Q: How does a nanobody hold on to a mostly helical surface where acidic side chains and a few arginines surround a small hydrophobic patch? The target is the small subunit of molybdopterin converting factor from Archaeoglobales, and residues are numbered sequentially along each chain.

Target: MRCTLELFATLREKYRVKKLDVEFEGDLHDFFVSASRILGEEFLNDVYSNFEERIFRDDRLITVNGRNLKDIKGIPQLKDGDLIAVFPPVAGG

Starting nanobody: QVQLVESGGGLVQPGRSLRLSCAASGYTIRYSYAAWYRQAPGKQRELVASIRLFDRTNYADSVKGRFTISRDNGKNTVYLQMNSLKPEDTAVYYCNVYRPKYWGQGTQVTVSS

Co-folded model of the target and the binder:
């Protein structure tokens, strides 16, 4: 399936990408791993606080079709054409 | 609860092959760090082989070209294919994931005439 990753603010400069179409199979975890093949493994540090335990960061906004990931239990399944957005952490802290 | 169960050990003659399996439950091994270690009597536990994200592998010099680490994500299982076994490969073999977080109980491999 294919979903879109959208990066915002300083992440656009870091990876030199605004939007990225990602081919993958599975859930949001598989999506982020597949994106990291293109962007580099450092990208996983921008979305996970603990990659091995599948724990996403909670100090920044990550959305699935506009829904805050914090409000979704577990690792969401995705559908073809879904939009995943990642923002950098809020300044200060 | 994470459990790792090793199997496939045994007594074999030099030059023969064994395949070790590490079945994981309560933890998804896909994309994760996984490794095989071994410990011979009177020696410290040593890394034999590891596999990480994008199936990148690493091997101890003593086993390169003879052993192959792999995984089957559908079975949530890590394997160690051991070919051309030598008496010095005799040890208890341990599965490890999420270094050093989770360990199996070990499986004995004995290579003897």
């Amino acid at each position: 399936m294919r979903c879109t990753l959208e990066l915002f603010a300083t992440l656009r400069e870091k990876y030199r990408v605004k939007k990225l179409d990602v081919e993958f199979e599975g859930d949001l975890h598989d999506f982020f791993v597949s994106a990291s093949r293109i962007l580099g493994e450092e990208f996983l540090n921008d979305v996970y606080s603990n990659f091995e335990e599948r724990i996403f960061r909670d100090d920044r906004l990550i959305t699935v079709n506009g829904r805050n990931l914090k409000d979704i239990k577990g690792i969401p399944q995705l559908k073809d054409g879904d939009l995943i957005a990642v923002f950098p952490p809020v300044a200060g802290g | 609860q994470v459990q790792l169960v090793e199997s496939g050990g045994g007594l074999v003659q030099p030059g023969r092959s064994l395949r070790l399996s590490c079945a994981a439950s309560g933890y998804t091994i896909r994309y994760s760090y996984a490794a095989w270690y071994r410990q011979a009597p009177g020696k410290q536990r040593e890394l034999v082989a590891s596999i990480r994200l994008f199936d990148r592998t690493n091997y101890a010099d003593s086993v390169k070209g003879r052993f192959t680490i792999s995984r089957d994500n559908g079975k949530n299982t890590v394997y160690l294919q051991m070919n051309s076994l030598k008496p010095e490969d005799t040890a208890v073999y341990y599965c490890n994931v999420y270094r050093p977080k989770y360990w199996g109980q070990g499986t004995q491999v004995t290579v003897s005439s």

A: It has to cover the patch while finding partners for the charges. All structures and outcomes here are computed, with no experimental measurement behind them.

At the start, the binder's Y31 and L53 lie against target F51, and its F54 touches target V33, R37 and E41. Binder R30 forms a salt bridge with target D30, while binder R52 and R56 pair with target E41. Binder Y27, S32 and the Y33 backbone hydrogen-bond to target E52, which binder Y98 also touches. This design is the first running best.

Q: What's R30K/L53Y likely to do to binding?

A: Likely diminish it greatly. In CDR1, R30 pairs with target D30; in CDR2, L53 rests against target E41 and F51. The mutant has no reliable bound structure. Lysine keeps the charge, whereas tyrosine may crowd the leucine's space, but this pair cannot separate the two effects.

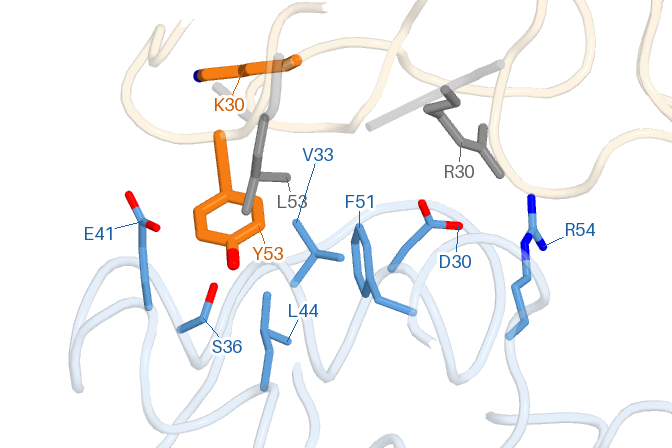
L53Y and R30K near target D30, E41 and F51, with old side chains gray, new ones orange and target residues blue. The close-ups each come from a single predicted structure, whose polar contacts are dashed; the discussion ignores those that don't recur across predictions.

Q: Up, down or flat: how does S32Q/K101Y affect predicted binding?

A: Far down. Binder S32 hydrogen-bonds to target E52, and K101 in CDR3 grazes target E53. No convincing complex emerges. Glutamine may be too long for serine's bond, and tyrosine removes a positive charge near an acid.

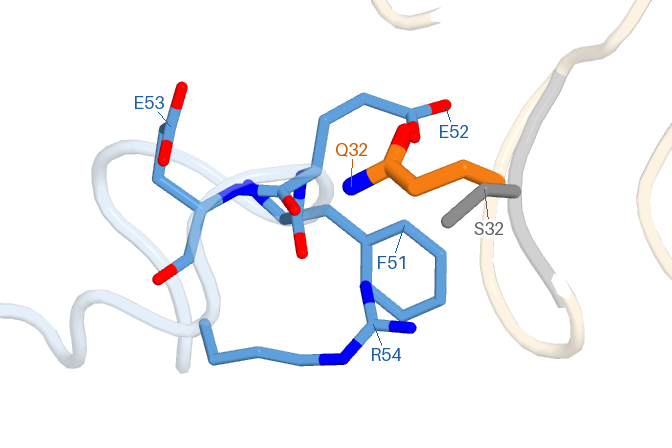
S32Q laid onto the earlier pose, near target E52, E53 and R54.

Q: Tell me whether Y27H/F54Y affects how the binder binds.

A: It seems to: predicted binding improves, making this the running best. Binder Y54 still touches target R37, and adds hydrogen bonds to the side chain and backbone of target S36. Binder H27 gives up tyrosine's bond to target E52 and leans on target R54. The binder's Y33 loses its backbone bond, and its R30 comes near the like-charged target R54. The new hydroxyl plausibly outweighs these costs, though neither change is isolated.

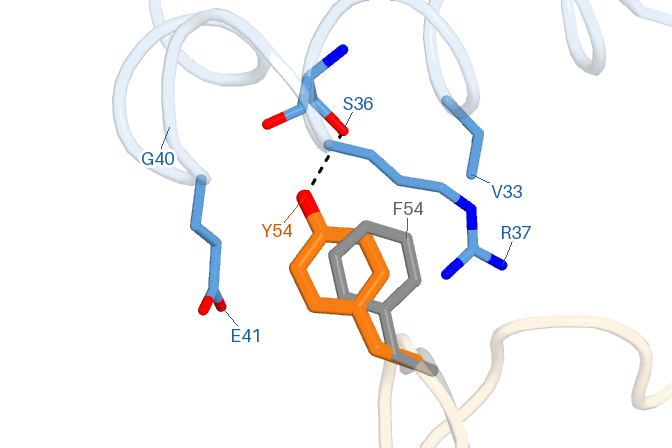
F54Y beside target V33, S36, R37 and E41.

Q: What's R30M/L53R/Y54E likely to do to binding?

A: Likely weaken it severely, with no dependable pose left. Methionine cannot keep the salt bridge to target D30, arginine brings charge to the hydrophobic contact with target F51, and glutamate replaces the ring beside target S36 and R37. Any of these could be responsible.

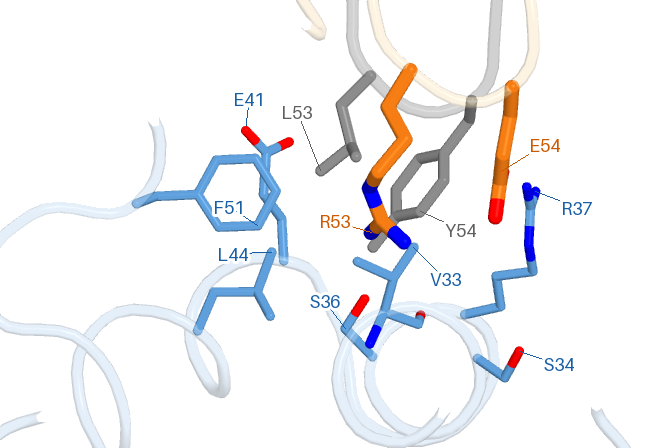
L53R and Y54E laid onto the earlier pose, near target S36, R37, E41 and F51.

Q: Up, down or flat for predicted binding with Y33L/Y54H?

A: Sharply down. Binder Y33 only brushes target E52, while binder Y54 bonds to target S36. The mutant finds no settled placement. Histidine probably cannot reach as far as tyrosine's hydroxyl, and Y33 may help shape its own loop.

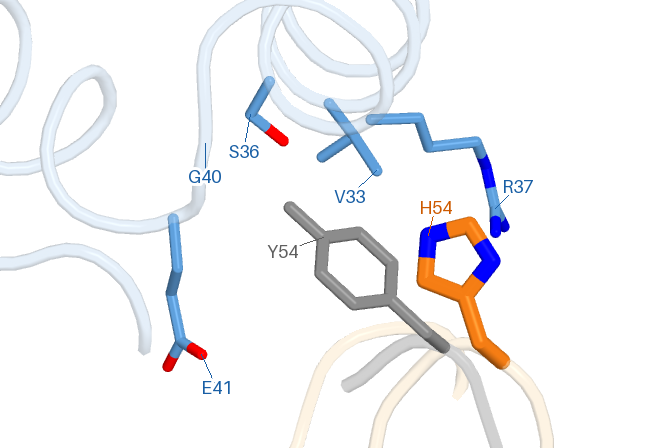
Y54H laid onto the earlier pose, near target S36 and R37.

Q: Does H27Y/A34M/Y54F affect binding?

A: It seems to: predicted binding collapses, and the pose becomes uncertain. Two changes restore starting residues, giving up H27's contact with target R54 and Y54's bonds to target S36. The mutant is therefore the starting design plus A34M, which points to the methionine. Binder A34 has no steady target contact, so extra bulk may disturb the nanobody itself.

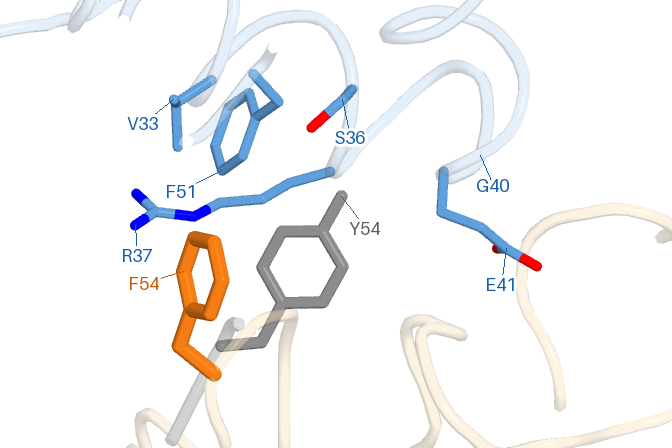
Y54F beside target V33, S36 and R37.

Q: What's R30T/Y54R likely to do to binding?

A: Likely diminish it greatly. Threonine cannot form binder R30's salt bridge to target D30, and replacing binder Y54 with arginine puts a positive charge beside target R37. Either might explain why no credible complex results.

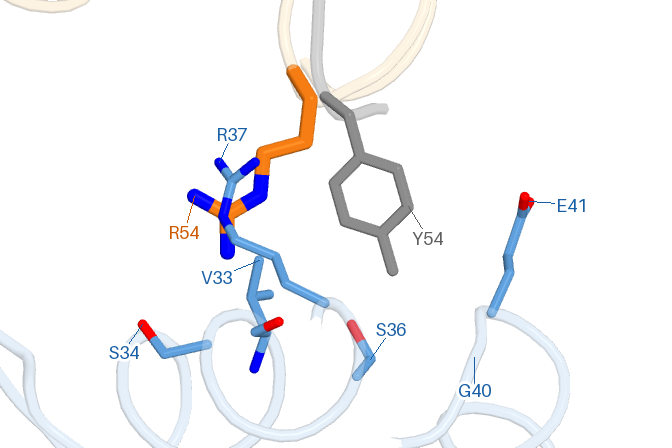
Y54R laid onto the earlier pose, near target S36, R37 and E41.

Q: Up, down or flat: what is predicted for H27Y/R99N/P100L?

A: Far down, without a trustworthy pose. Binder H27 touches target R54, but tyrosine is accommodated there in the starting design. R99 and P100 in CDR3 make no lasting target contact. The contacts don't explain this loss; altered loop shape is one possibility.

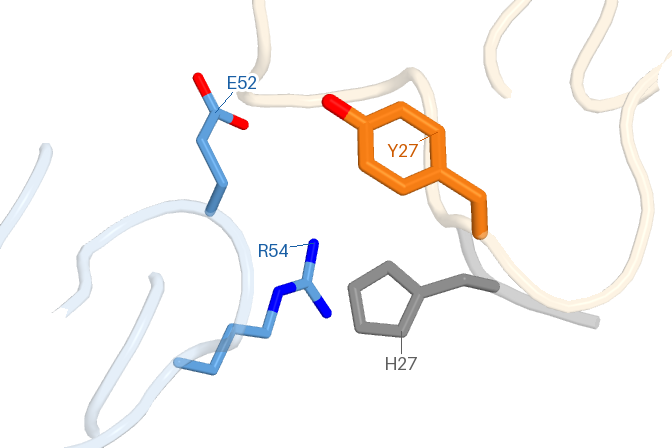
H27Y laid onto the earlier pose, near target E52 and R54.

Q: Tell me whether Y31Q/Y33M affects binding.

A: It seems to: predicted binding weakens drastically, and no firm pose remains. Binder Y31 lies against target H29, D30, V33 and F51 and hydrogen-bonds to D30. Glutamine offers a polar tip but no broad ring, a likely cost. Losing binder Y33, which skims target E52, may contribute.

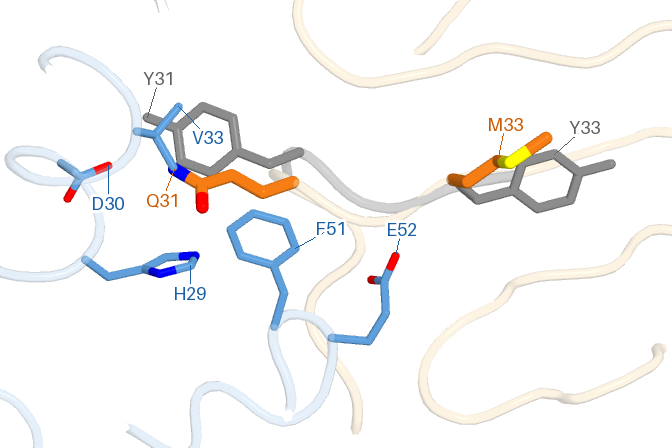
Y31Q and Y33M laid onto the earlier pose, near target D30, V33, F51 and E52.

Q: What's T28S/R30K/Y98H likely to do to binding?

A: Likely enhance it, and this becomes the running best. Binder S28 hydrogen-bonds to target R54, which threonine merely touched. Binder K30 keeps the salt bridge to target D30 and the backbone bond to target R54, without arginine's close approach of like charges. Binder H98 touches target E52 as tyrosine did, and binder Y33 regains its backbone bond there. The credit is shared, but lysine's acceptance casts suspicion on L53Y in the first mutant.

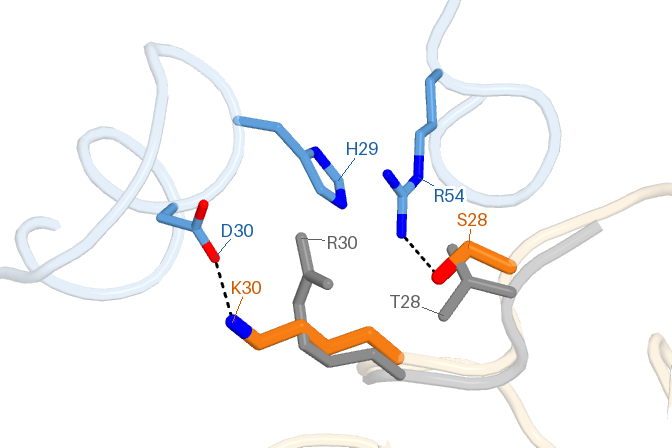
R30K and T28S beside target H29, D30 and R54.

Q: Up, down or flat for predicted binding with Y31G/Y54W?

A: Steeply down. Glycine removes the binder's ring from target V33 and F51, while tryptophan is bulkier than binder Y54 and lacks a hydroxyl for target S36. With both altered, no reliable complex is found.

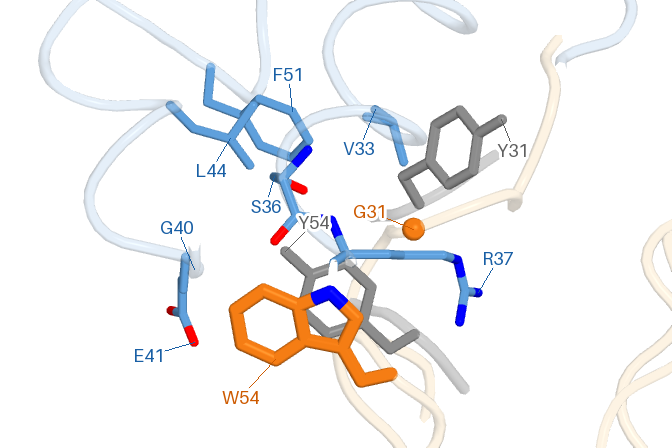
Y54W and Y31G near target V33, S36, R37 and F51.

Q: Does H27R/L53W/Y102R affect binding?

A: It seems to: predicted binding falls heavily, leaving the pose unresolved. Binder H27 and Y102 only graze target E53, whereas binder L53 nestles against target E41, L44 and F51. Tryptophan may overfill that space, consistent with the other large replacements there, though the arginines could also hurt.

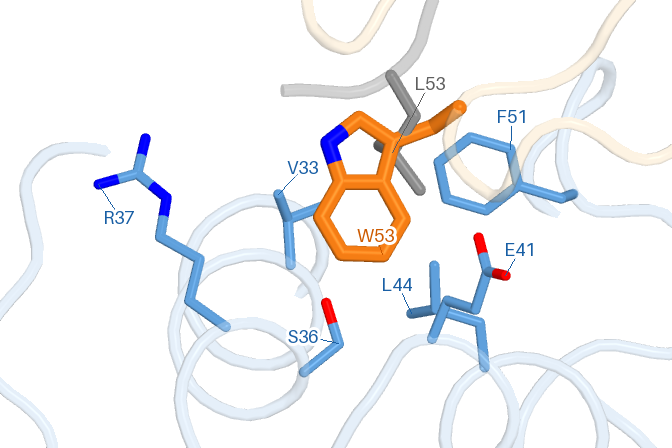
L53W beside target E41, L44 and F51.

Q: What's Y31L likely to do to binding?

A: Likely diminish it greatly, and this single change is enough to lose a dependable pose. Leucine is hydrophobic, but has neither tyrosine's flat face for target V33 and F51 nor its hydroxyl for target D30. Hydrophobicity alone appears insufficient here.

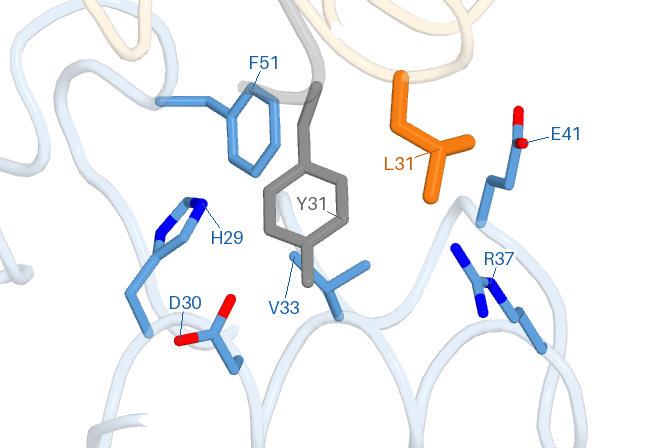
Y31L near target H29, D30, V33 and F51.

Q: Up, down or flat: what is predicted for Y31M/S32R?

A: Far down, with no convincing complex. Flexible methionine cannot reproduce binder Y31's ring or its bond to target D30. Arginine might complement target E52, but is much longer than the serine that bonds there. Losing the tyrosine could be explanation enough.

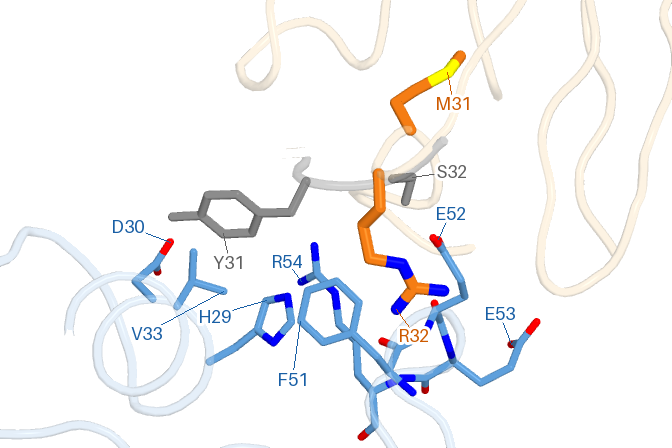
Y31M and S32R laid onto the earlier pose, near target D30, V33, F51 and E52.

Q: Tell me whether K30R/R52K affects binding.

A: It seems to: predicted binding weakens. Binder R30 keeps the salt bridge to target D30, but loses the backbone bond to target R54 and brings like charges together again. In CDR2, K52 fails to keep arginine's salt bridge to target E41, and Y54 rests less closely on target S36. Both changes conserve charge, so reach and geometry probably matter.

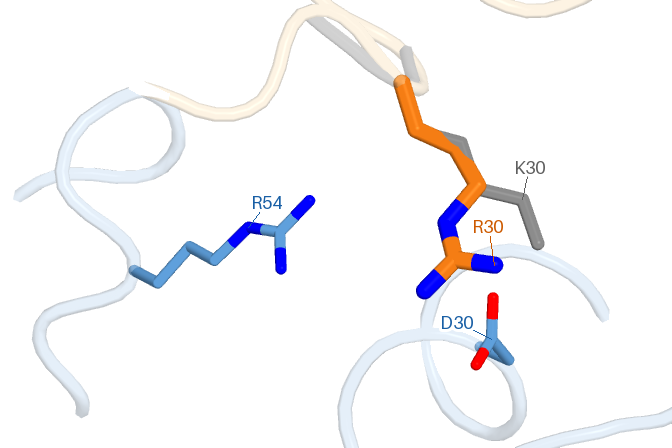
K30R beside target D30 and R54.

Q: What's S28P/P100G likely to do to binding?

A: Likely enhance it, giving a new running best. Binder P28 loses serine's hydrogen bond and just brushes target R54, while position 100 still makes no steady contact. Elsewhere, binder Y31 loses touch with target H29, but binder H98 now meets target E53 and binder Y102 hydrogen-bonds to it. The gain may be indirect, with proline stiffening CDR1 or glycine letting CDR3 settle.

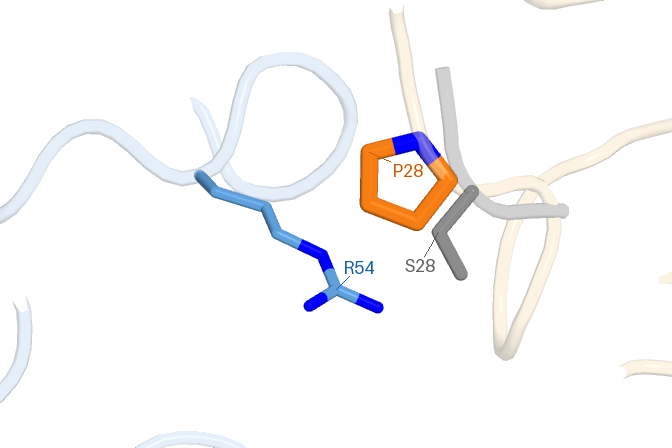
S28P beside target R54.

Q: Up, down or flat for predicted binding with H98N?

A: Up, and it becomes the running best. Binder H98 touches target E52 and E53, bonding to the backbone of E52 and to E53. Asparagine keeps just the E52 contact and the E53 bond. The gain belongs to this change, but the contacts don't explain it; a smaller polar group may fit more easily beside the acids.

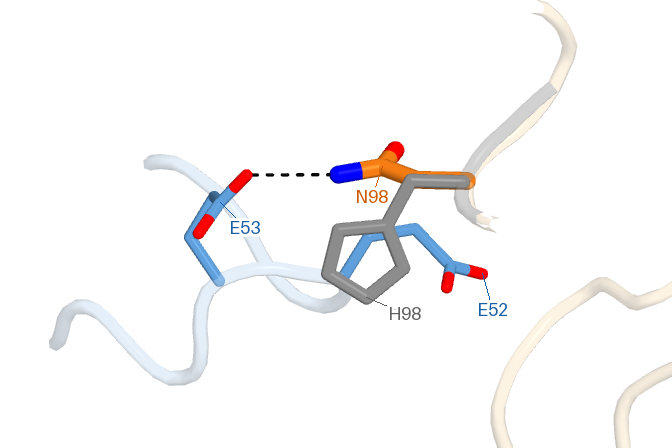
H98N beside target E52 and E53.

Q: Does S32T/R52K/N98L affect binding?

A: It seems to: predicted binding weakens. Binder T32 keeps the hydrogen bond that serine now makes to target R54. Binder K52 again misses target E41, and L98 touches target E52 but cannot bond to target E53. Binder Y102 loses its E53 bond too, and P28 leaves target R54. New contacts from binder H27 to target E53 and binder Y54 to target E41 apparently don't compensate.

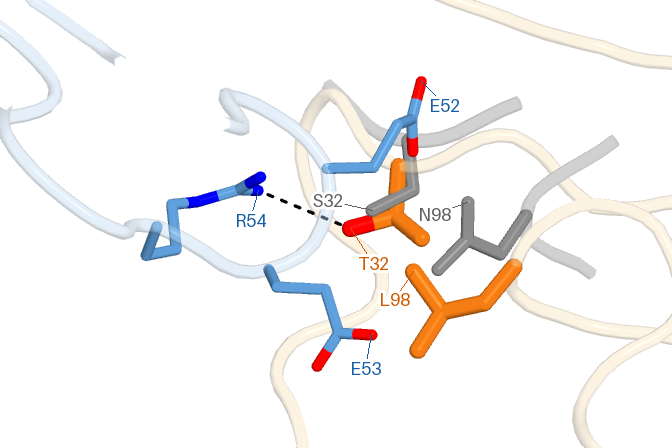
N98L and S32T beside target E52, E53 and R54.

Q: Which design comes out best overall?

A: The one carrying Y27H/T28P/R30K/F54Y/Y98N/P100G relative to the start. Its modelled interface is confident, and its predicted binding is far better.

Final nanobody: QVQLVESGGGLVQPGRSLRLSCAASGHPIKYSYAAWYRQAPGKQRELVASIRLYDRTNYADSVKGRFTISRDNGKNTVYLQMNSLKPEDTAVYYCNVNRGKYWGQGTQVTVSS

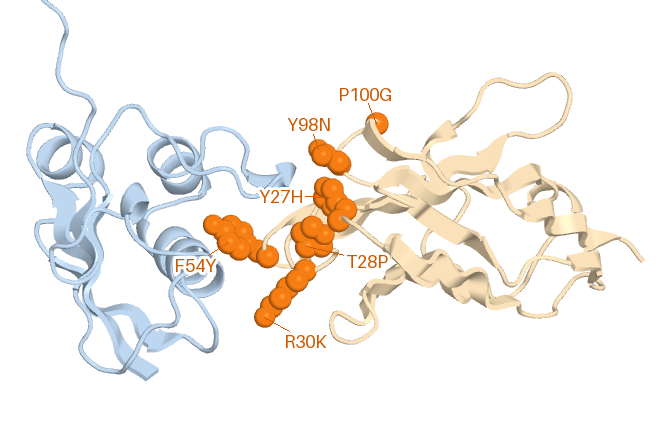
The final complex, with the target pale blue, the binder pale orange and side chains that differ from the start as orange spheres.

Q: What does this target want from a binder?

A: The predictions favor a hydrophobic center with well-placed polar partners around it. The clearest case is tyrosine at binder position 31, covering target V33 and F51 and bonding to target D30. Beside it, they favor a compact leucine at 53 and a tyrosine at 54 whose hydroxyl reaches target S36.

For the charges, they favor binder K30 against target D30 and binder R52 and R56 against target E41. Binder N98, K101 and Y102 engage target E53, while H27 and the Y33 backbone bond to target E52. Binder P28 and a small hydroxyl side chain at 32 meet target R54, with G100 possibly helping through loop shape.

They disfavor replacing binder Y31 or putting methionine at 34. With less certainty, since these changes come in combinations, they also disfavor large residues at 32 or 53, a charge at 54, an uncharged residue at 30, lysine at 52 and leucine at 98.